Designing a nanobody against a bacterial cupin domain

The target, a bacterial cupin type-2 domain-containing protein: MKKAELEQVKEFKNSDSCVALEYPLDDKDINAAVIKLDGRYPERGRAVNTDCKEMGYVIEGSGKLVIEDKTVELKKGDVVLIEAGEKYYLEGNLIMFVPCTPAWTPEQHKLVP

The starting binder, a nanobody (VHH): QVQLQESGGGLVQAGGSLRLSCAASGSISSFNYLDWDRQAPGKQRELVATIGKDGTADYADSVKGRFTISRDNAKNTVYLQMNSLKPEDTAVYYCNAIKVTSWRRFKDYWGQGTQVTVSS

This is the structural model for those sequences.
Amino acid sequence: MKKAELEQVKEFKNSDSCVALEYPLDDKDINAAVIKLDGRYPERGRAVNTDCKEMGYVIEGSGKLVIEDKTVELKKGDVVLIEAGEKYYLEGNLIMFVPCTPAWTPEQHKLVP
Amino acid sequence: QVQLQESGGGLVQAGGSLRLSCAASGSISSFNYLDWDRQAPGKQRELVATIGKDGTADYADSVKGRFTISRDNAKNTVYLQMNSLKPEDTAVYYCNAIKVTSWRRFKDYWGQGTQVTVSS
């Protein structure tokens, strides 16, 4: 069993529009963050995870996920699962709980056109 | 701190080719990916091409099949080969080096830009 308390959370300001609250569970099979977005992520192009699946649970707010050839509206209480290799961007005012499996790492996350 | 300097821009006729270079003041091998962006007059900056550490490249639809990004880690240089140029490719082209430090957190470095002008 592993637990991370709110006081242990590392807050990173990723941009003016995107903040990550990272929970330090130190597990290679699964990790998570809370992502606060007010704008667009990424600011240009799209993001892709080459290795992990990325789930998003919408804690607050609303927005859209543009993913491959689809546009998906997001609202409070929705869950979305982004498969490895899918190219996406998010836009809106959103607070999301974002677990990833296997654990999200910088090396597998890319920005693409 | 890494500094980036673009070169190879200029005036070219439609259908022609140019090769842009981006020289880094330090090692490029540590960056997660390297980009070329462009900004045409009155338009927003657009991501054109990106290349990762593993050499995997991705392109905007508007340049796919015509542009090729490549990297030479030994020379700390990134290239953009631009073929079959069109007047709509006219823009200032910028080199960008990116390190991913945490969840959706990036540290990036930008060059000064080089002008590419494609005449009809």

Both chains are numbered sequentially, without an antibody numbering scheme. At the outset, the binder's CDR3 loop lies against target strands bearing F12, N14, E22 and N31 to A33. Its CDR1, CDR2 and framework meet the target's tail, K110 to P113, and the charged R44 and K87.

Every structure and binding effect here is predicted by computation, and none is measured in a laboratory. Each step is compared with the baseline, the best design so far. Changed positions always belong to the binder, and the residues they touch belong to the target.

1. The first step changes S to W at position 102 and R to E at 105, both in CDR3. S102 touches F12 and hydrogen-bonds to E22, while R105 lies against F12 and N14. The pair weakens predicted binding, and the baseline stays. No reliable pose emerges, so neither the added bulk nor the reversed charge can be singled out.

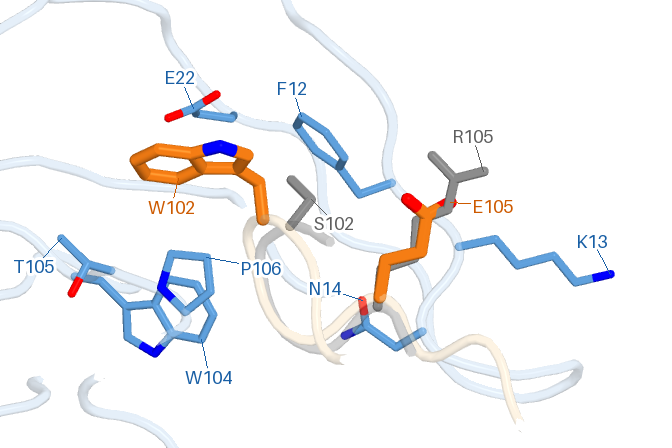
S to W at 102 and R to E at 105 near F12, N14 and E22, with old side chains gray, new ones orange and target residues blue. Here and below, any dashes link polar atoms that lie close in one sampled model; the text counts only contacts that most of the models share.

2. Next come D to N at position 58, R to H at 104, R to S at 105 and F to H at 106. D58 forms a salt bridge with K87, R104 forms one with E54, R105 touches F12 and N14, and F106 meets Y41, H109 and L111. With these changes, affinity will probably decrease, so they are dropped. The pose is uncertain, though giving up two charge pairs and a hydrophobic ring could be costly.

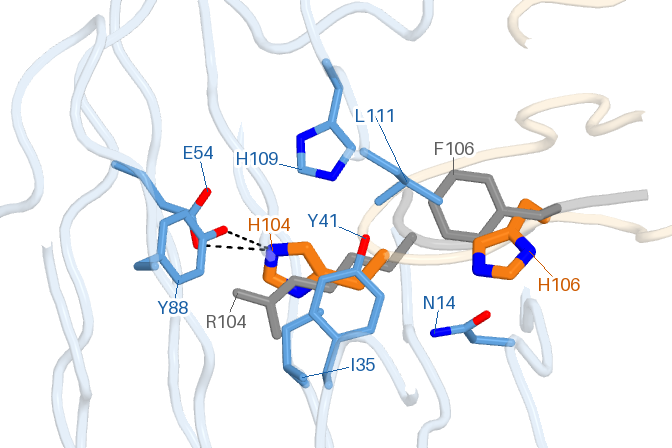
R to H at 104 and F to H at 106, near target Y41, E54 and L111.

3. This step makes G to F at position 52, I to V at 98 and R to E at 105. Only R105 has steady contacts, with F12 and N14. The resulting sequence is predicted to bind more tightly and becomes the baseline. F52 in CDR2 now rests against the target's T50 and K110, E105 keeps F12, and V98 makes no lasting contact. The new aromatic surface may help, although it is not tested alone.

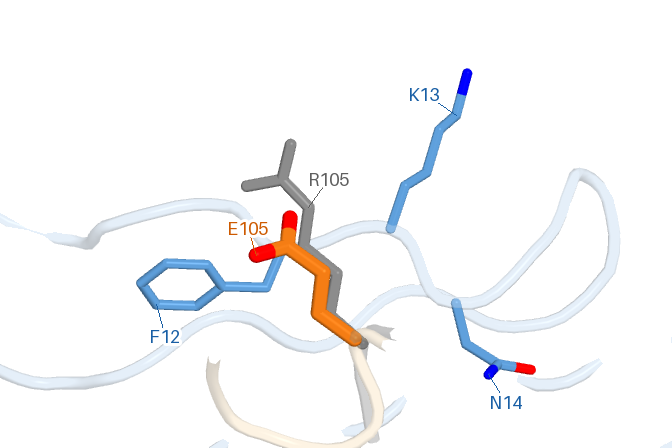
R to E at 105, beside target F12, K13 and N14.

4. The changes are Y to L at position 33, D to Y at 35, W to S at 103 and R to M at 104. Y33 touches K110 and L111, D35 pairs with R44, W103 nestles among E22, N31, A32, A33, C100 and W104, and R104 pairs with E54. The set is expected to lower affinity sharply and is discarded. No dependable pose remains, plausibly because a large anchor and two salt bridges are removed together.

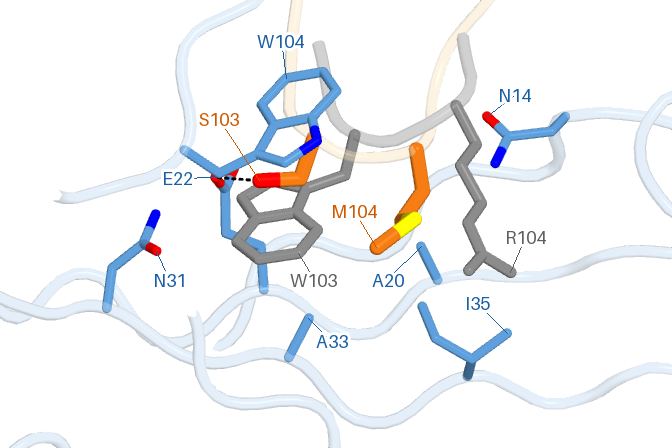
W to S at 103 and R to M at 104, near target E22, A33 and I35.

5. Here we try D to R at position 35, S to R at 102, E to D at 105 and F to H at 106. D35 pairs with R44, S102 and E105 touch F12, and F106 meets Y41, H109 and L111. Against the baseline, this is predicted to be a much poorer binder and is set aside. It cannot be placed with confidence. One possible cause is repulsion between the new R35 and target R44.

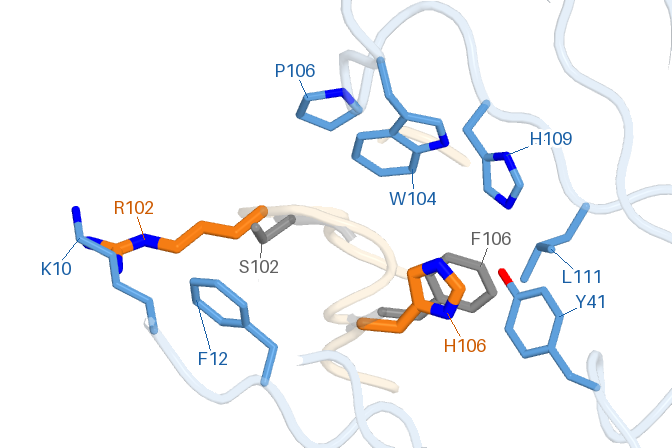
S to R at 102 and F to H at 106, near target F12, Y41 and L111.

6. The step combines N to L at position 32 with T to D at 50. The old residues hydrogen-bond to the target backbone, N32 at P106 and T50 at L111. These changes greatly weaken predicted binding and are not kept. The pose is unresolved, but leucine has no side-chain hydrogen-bond donor, and aspartate may bring an unpaired charge to the hydrophobic tail.

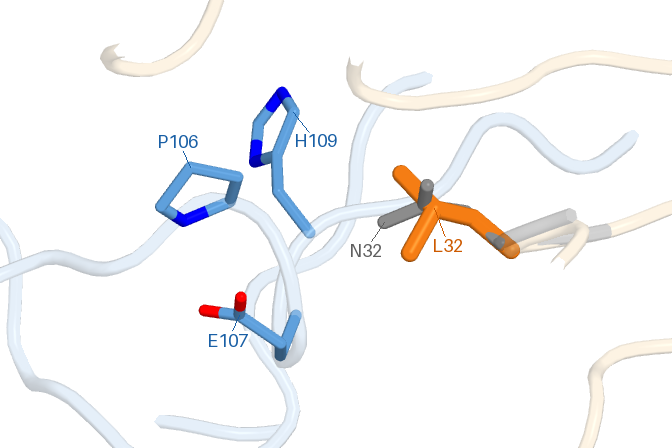
N to L at 32, laid onto the earlier design's pose near target P106, E107 and H109.

7. Now take T to S at position 50 and D to E at 108. T50 bonds to the L111 backbone, and D108 forms a salt bridge with R44. Affinity will probably increase substantially, and this becomes the baseline. S50 only grazes L111 to P113, E108 keeps the salt bridge, and binder R104 gains contact with A20 and a backbone-to-backbone bond with N14. The longer acid may let CDR3 settle better, but the contacts hardly explain so large a gain.

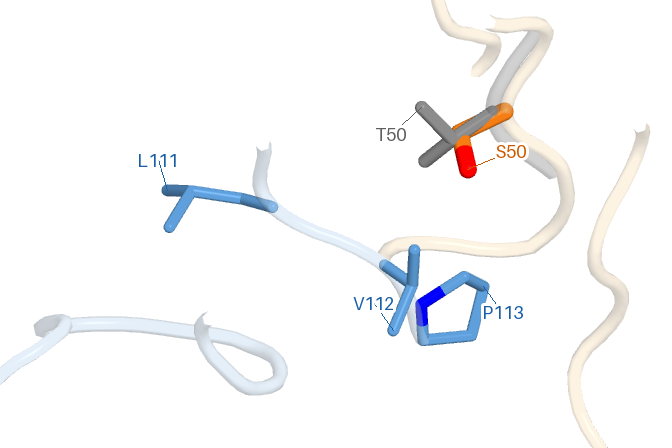
T to S at 50, beside target L111, V112 and P113.

8. This step makes K to Y at position 53, T to S at 101 and W to M at 103. K53 bonds to the E107 backbone, T101 brushes P106, and W103 fills its pocket while hydrogen-bonding to E22. The sequence is predicted to bind far more loosely and is dropped. The pose shifts, Y53 meets K110 and V112, and M103 retains only E22, A33 and W104. Methionine probably cannot replace the broad indole ring and its NH donor.

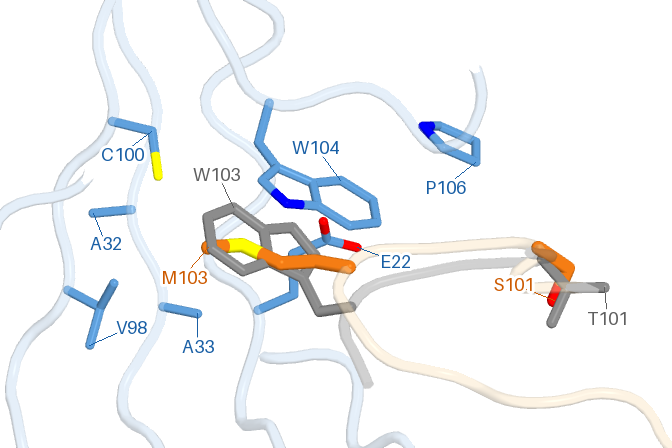
W to M at 103 and T to S at 101, near target E22, A33, W104 and P106.

9. Consider Y to N at position 33, S to Y at 50, K to R at 53 and S to V at 102. Y33 touches K110 and L111, S50 grazes the tail, K53 bonds to E107, and S102 meets F12. The combination is expected to lower affinity greatly, leaving the baseline in place. Larger side chains at 50 and 102 might crowd the interface, but there is no trustworthy pose to check.

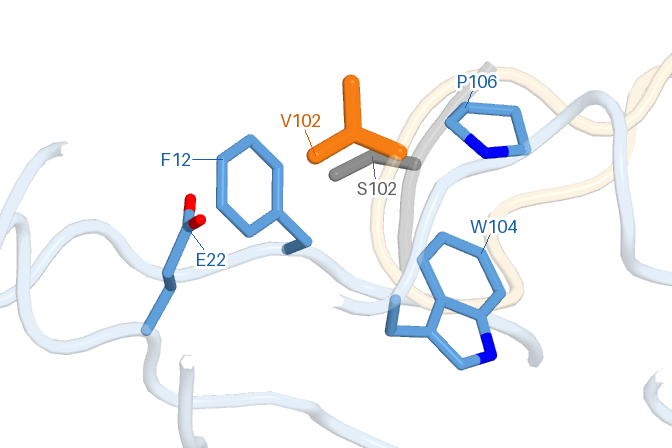
S to V at 102, near target F12, E22 and P106.

10. The changes are S to T at position 50 and R to G at 104. S50 skims the tail, whereas R104 bonds to N14, touches C18, A20, I35 and Y41, and pairs with E54. The prediction is a much poorer binder, and the baseline holds. Binder T50 skims the same residues, while G104 only brushes N14, Y41 and W104. In this sequence, nothing seems to make up for the lost arginine contacts.

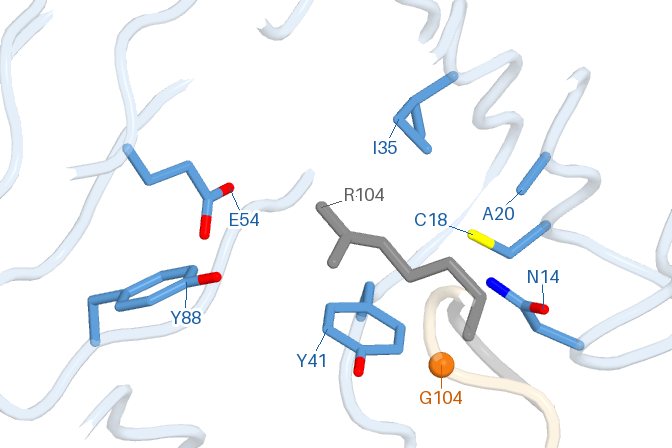
R to G at 104, near target N14, I35, Y41 and E54.

11. Next are Y to R at position 33 and T to S at 101. Y33 lies against K110 and L111, and T101 lightly touches P106. The pair severely weakens predicted binding and is discarded. No clear pose results. Arginine near K110 could be repelled, though the change at 101 may also contribute.

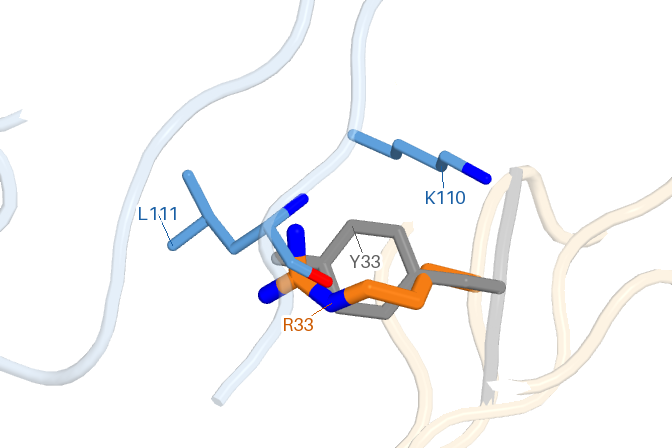
Y to R at 33, laid onto the earlier design's pose beside target K110 and L111.

12. This step makes F to Y at position 52, D to N at 58, S to R at 102 and R to I at 104. F52 touches target T50 and K110, D58 pairs with K87 and K110, S102 meets F12, and R104 pairs with E54. Affinity will probably fall steeply, so the baseline stays. Y52 bonds to the L111 backbone and R102 pairs with E22, but N58 and I104 lose the old salt bridges. The new bonds apparently do not compensate.

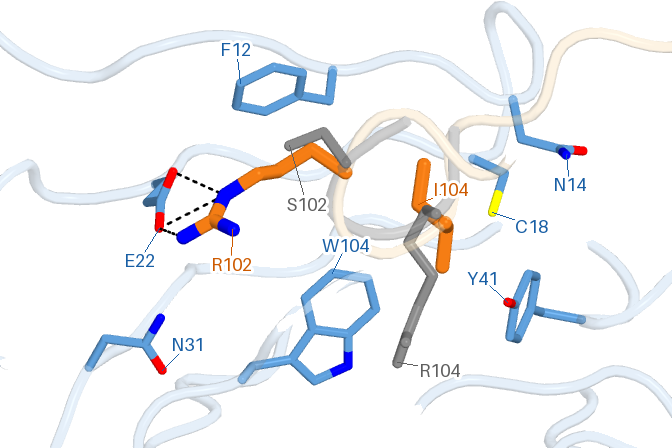
R to I at 104 and S to R at 102, near target F12, N14, E22 and Y41.

13. Now come Y to D at position 33, S to A at 50, F to W at 52 and R to Y at 104. The first three old residues contact the tail, and R104 reaches from N14 to E54. The sequence is predicted to bind about as tightly as the baseline, which is retained. D33 bonds to the L111 backbone, W52 adds Q108 and H109, and Y104 hydrogen-bonds to E54, while binder W103 loses its bond to E22. Gains and losses may cancel.

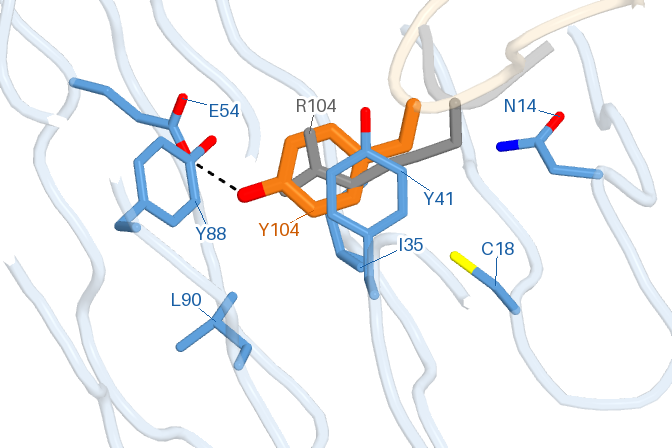
R to Y at 104, near target Y41, E54 and L90.

14. We try D to Q at position 58 and W to N at 103. D58 pairs with K87 and K110, and W103 occupies the pocket around A33. The two changes are expected to lower affinity sharply and are dropped. The pose moves, Q58 only grazes K110, and N103 keeps none of the pocket contacts, meeting F12 and N14 instead. Losing both a charge anchor and a packing anchor likely unseats the binder.

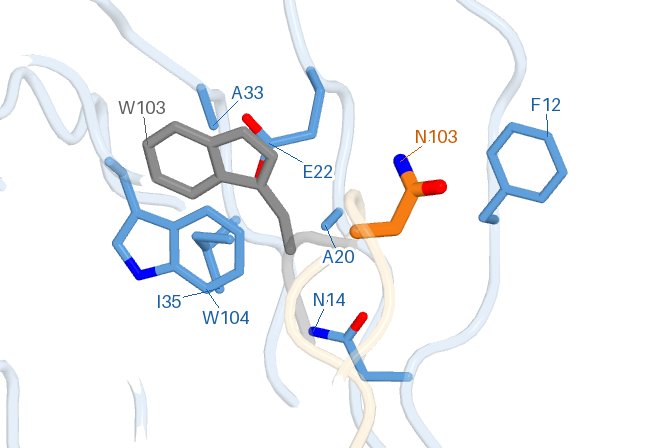
W to N at 103, near target F12, N14, E22 and A33.

15. The changes are F to H at position 52, R to S at 104 and E to A at 105. F52 touches target T50 and K110, R104 spans N14 to E54, and E105 meets F12. This is predicted to leave a poorer binder and is not adopted. H52 bonds to the H109 backbone and A105 keeps F12, but S104 contacts only N14. Reduced packing at 52 and 104 may contribute.

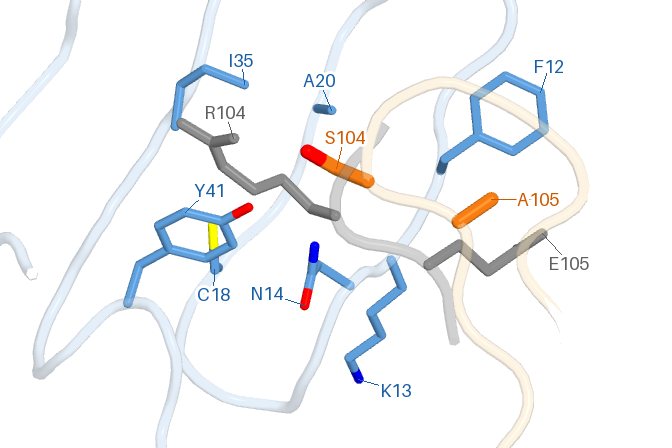
R to S at 104 and E to A at 105, near target F12, N14 and Y41.

16. This step makes Y to K at position 33, S to T at 50, Y to R at 59 and F to W at 106. Y33 touches K110 and L111, S50 and Y59 graze the tail, and F106 sits among Y41, H109 and L111. The set greatly weakens predicted binding and is discarded. K33 keeps only L111, R59 has no steady partner, and W106 trades all three neighbors for N14. The larger ring may not fit the phenylalanine's niche.

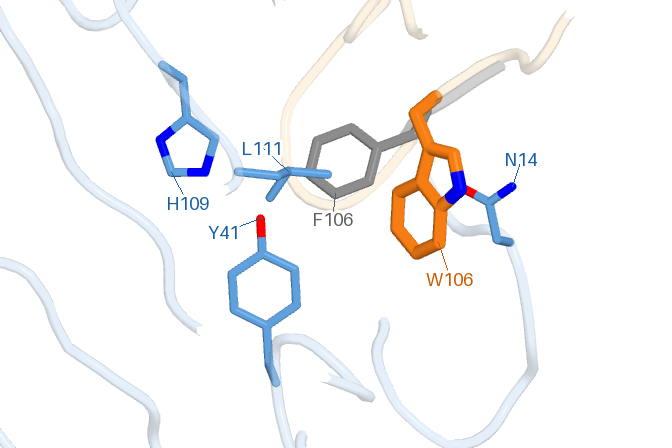
F to W at 106, near target N14, Y41, H109 and L111.

17. Take Y to S at position 33, S to T at 50, S to G at 102 and R to G at 104. Y33 touches K110 and L111, S50 skims the tail, S102 meets F12, and R104 spans N14 to E54. Affinity will probably increase, making this the baseline. S33 has no steady contact, G102 brushes F12, W104 and P106, and G104 bonds through its backbone to Y41. Step 10 has the same changes at 50 and 104, so the difference comes from 33, 102 or both. Perhaps two glycines let CDR3 bend more comfortably around its tryptophan.

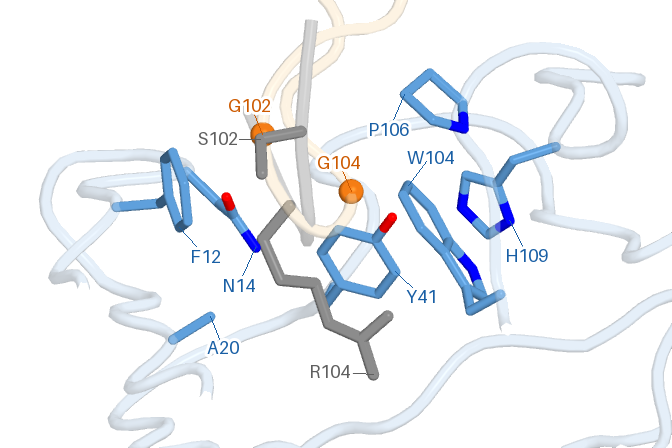
R to G at 104 and S to G at 102, near target F12, Y41 and P106.

18. Next come F to Y at position 31 and K to L at 107. Neither old residue steadily touches the target. The sequence is predicted to bind more tightly and becomes the baseline. The new residues make no steady contact either, although binder W103 gains F12 and binder N96 loses a bond to R44. Any benefit is probably indirect, and the contacts do not settle its cause.

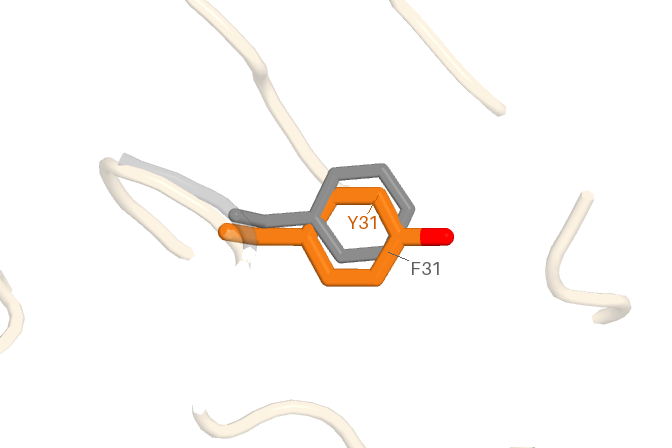
F to Y at 31, with no target residue close enough to draw.

19. This step makes D to A at position 58 and W to Q at 103. D58 pairs with K87 and touches P113, while W103 fills its pocket and bonds to N14 and E22. The pair is expected to lower affinity greatly and is not kept. A58 touches only V112. Q103 bonds to E22 and N31 but loses F12, A20, A32, A33 and C100, suggesting that polar bonds cannot replace the ring's packing.

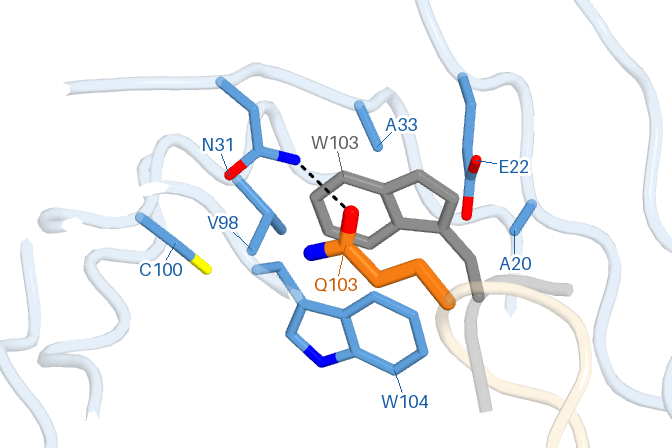
W to Q at 103, near target E22, N31, A33 and C100.

The best design overall comes from step 18 and is predicted to bind far better than the start: QVQLQESGGGLVQAGGSLRLSCAASGSISSYNSLDWDRQAPGKQRELVATIFKDGTADYADSVKGRFTISRDNAKNTVYLQMNSLKPEDTAVYYCNAVKVTGWGEFLEYWGQGTQVTVSS

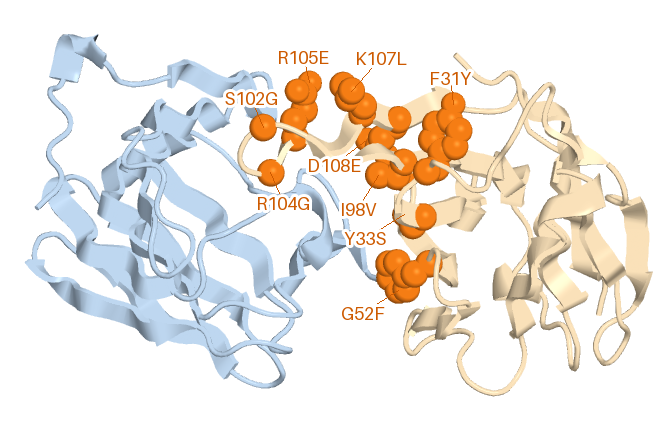
The final complex, with the target pale blue, the binder pale orange and side chains that differ from the start as orange spheres.

What does this target want? The predictions favor tryptophan at binder position 103, filling the pocket lined by target F12, A20, N31 to A33, C100 and W104 and hydrogen-bonding to E22. They favor phenylalanine at 106, against Y41 and the stretch from H109 to L111. The binder's L47, F52 and V100 add hydrophobic contact along the target's P106 to P113. Acids suit the target's positive charges, with D37 and E108 facing R44 and D58 facing K87.

The predictions also favor small residues at binder positions 50 and 102. Position 104 depends on context: arginine and tyrosine can reach target E54, while glycine succeeds only alongside S33 and G102. They argue against replacing W103 or F106, neutralizing D58, or placing a positive charge at 33 or 35. Every step changes several residues, so these preferences are inferences from combinations.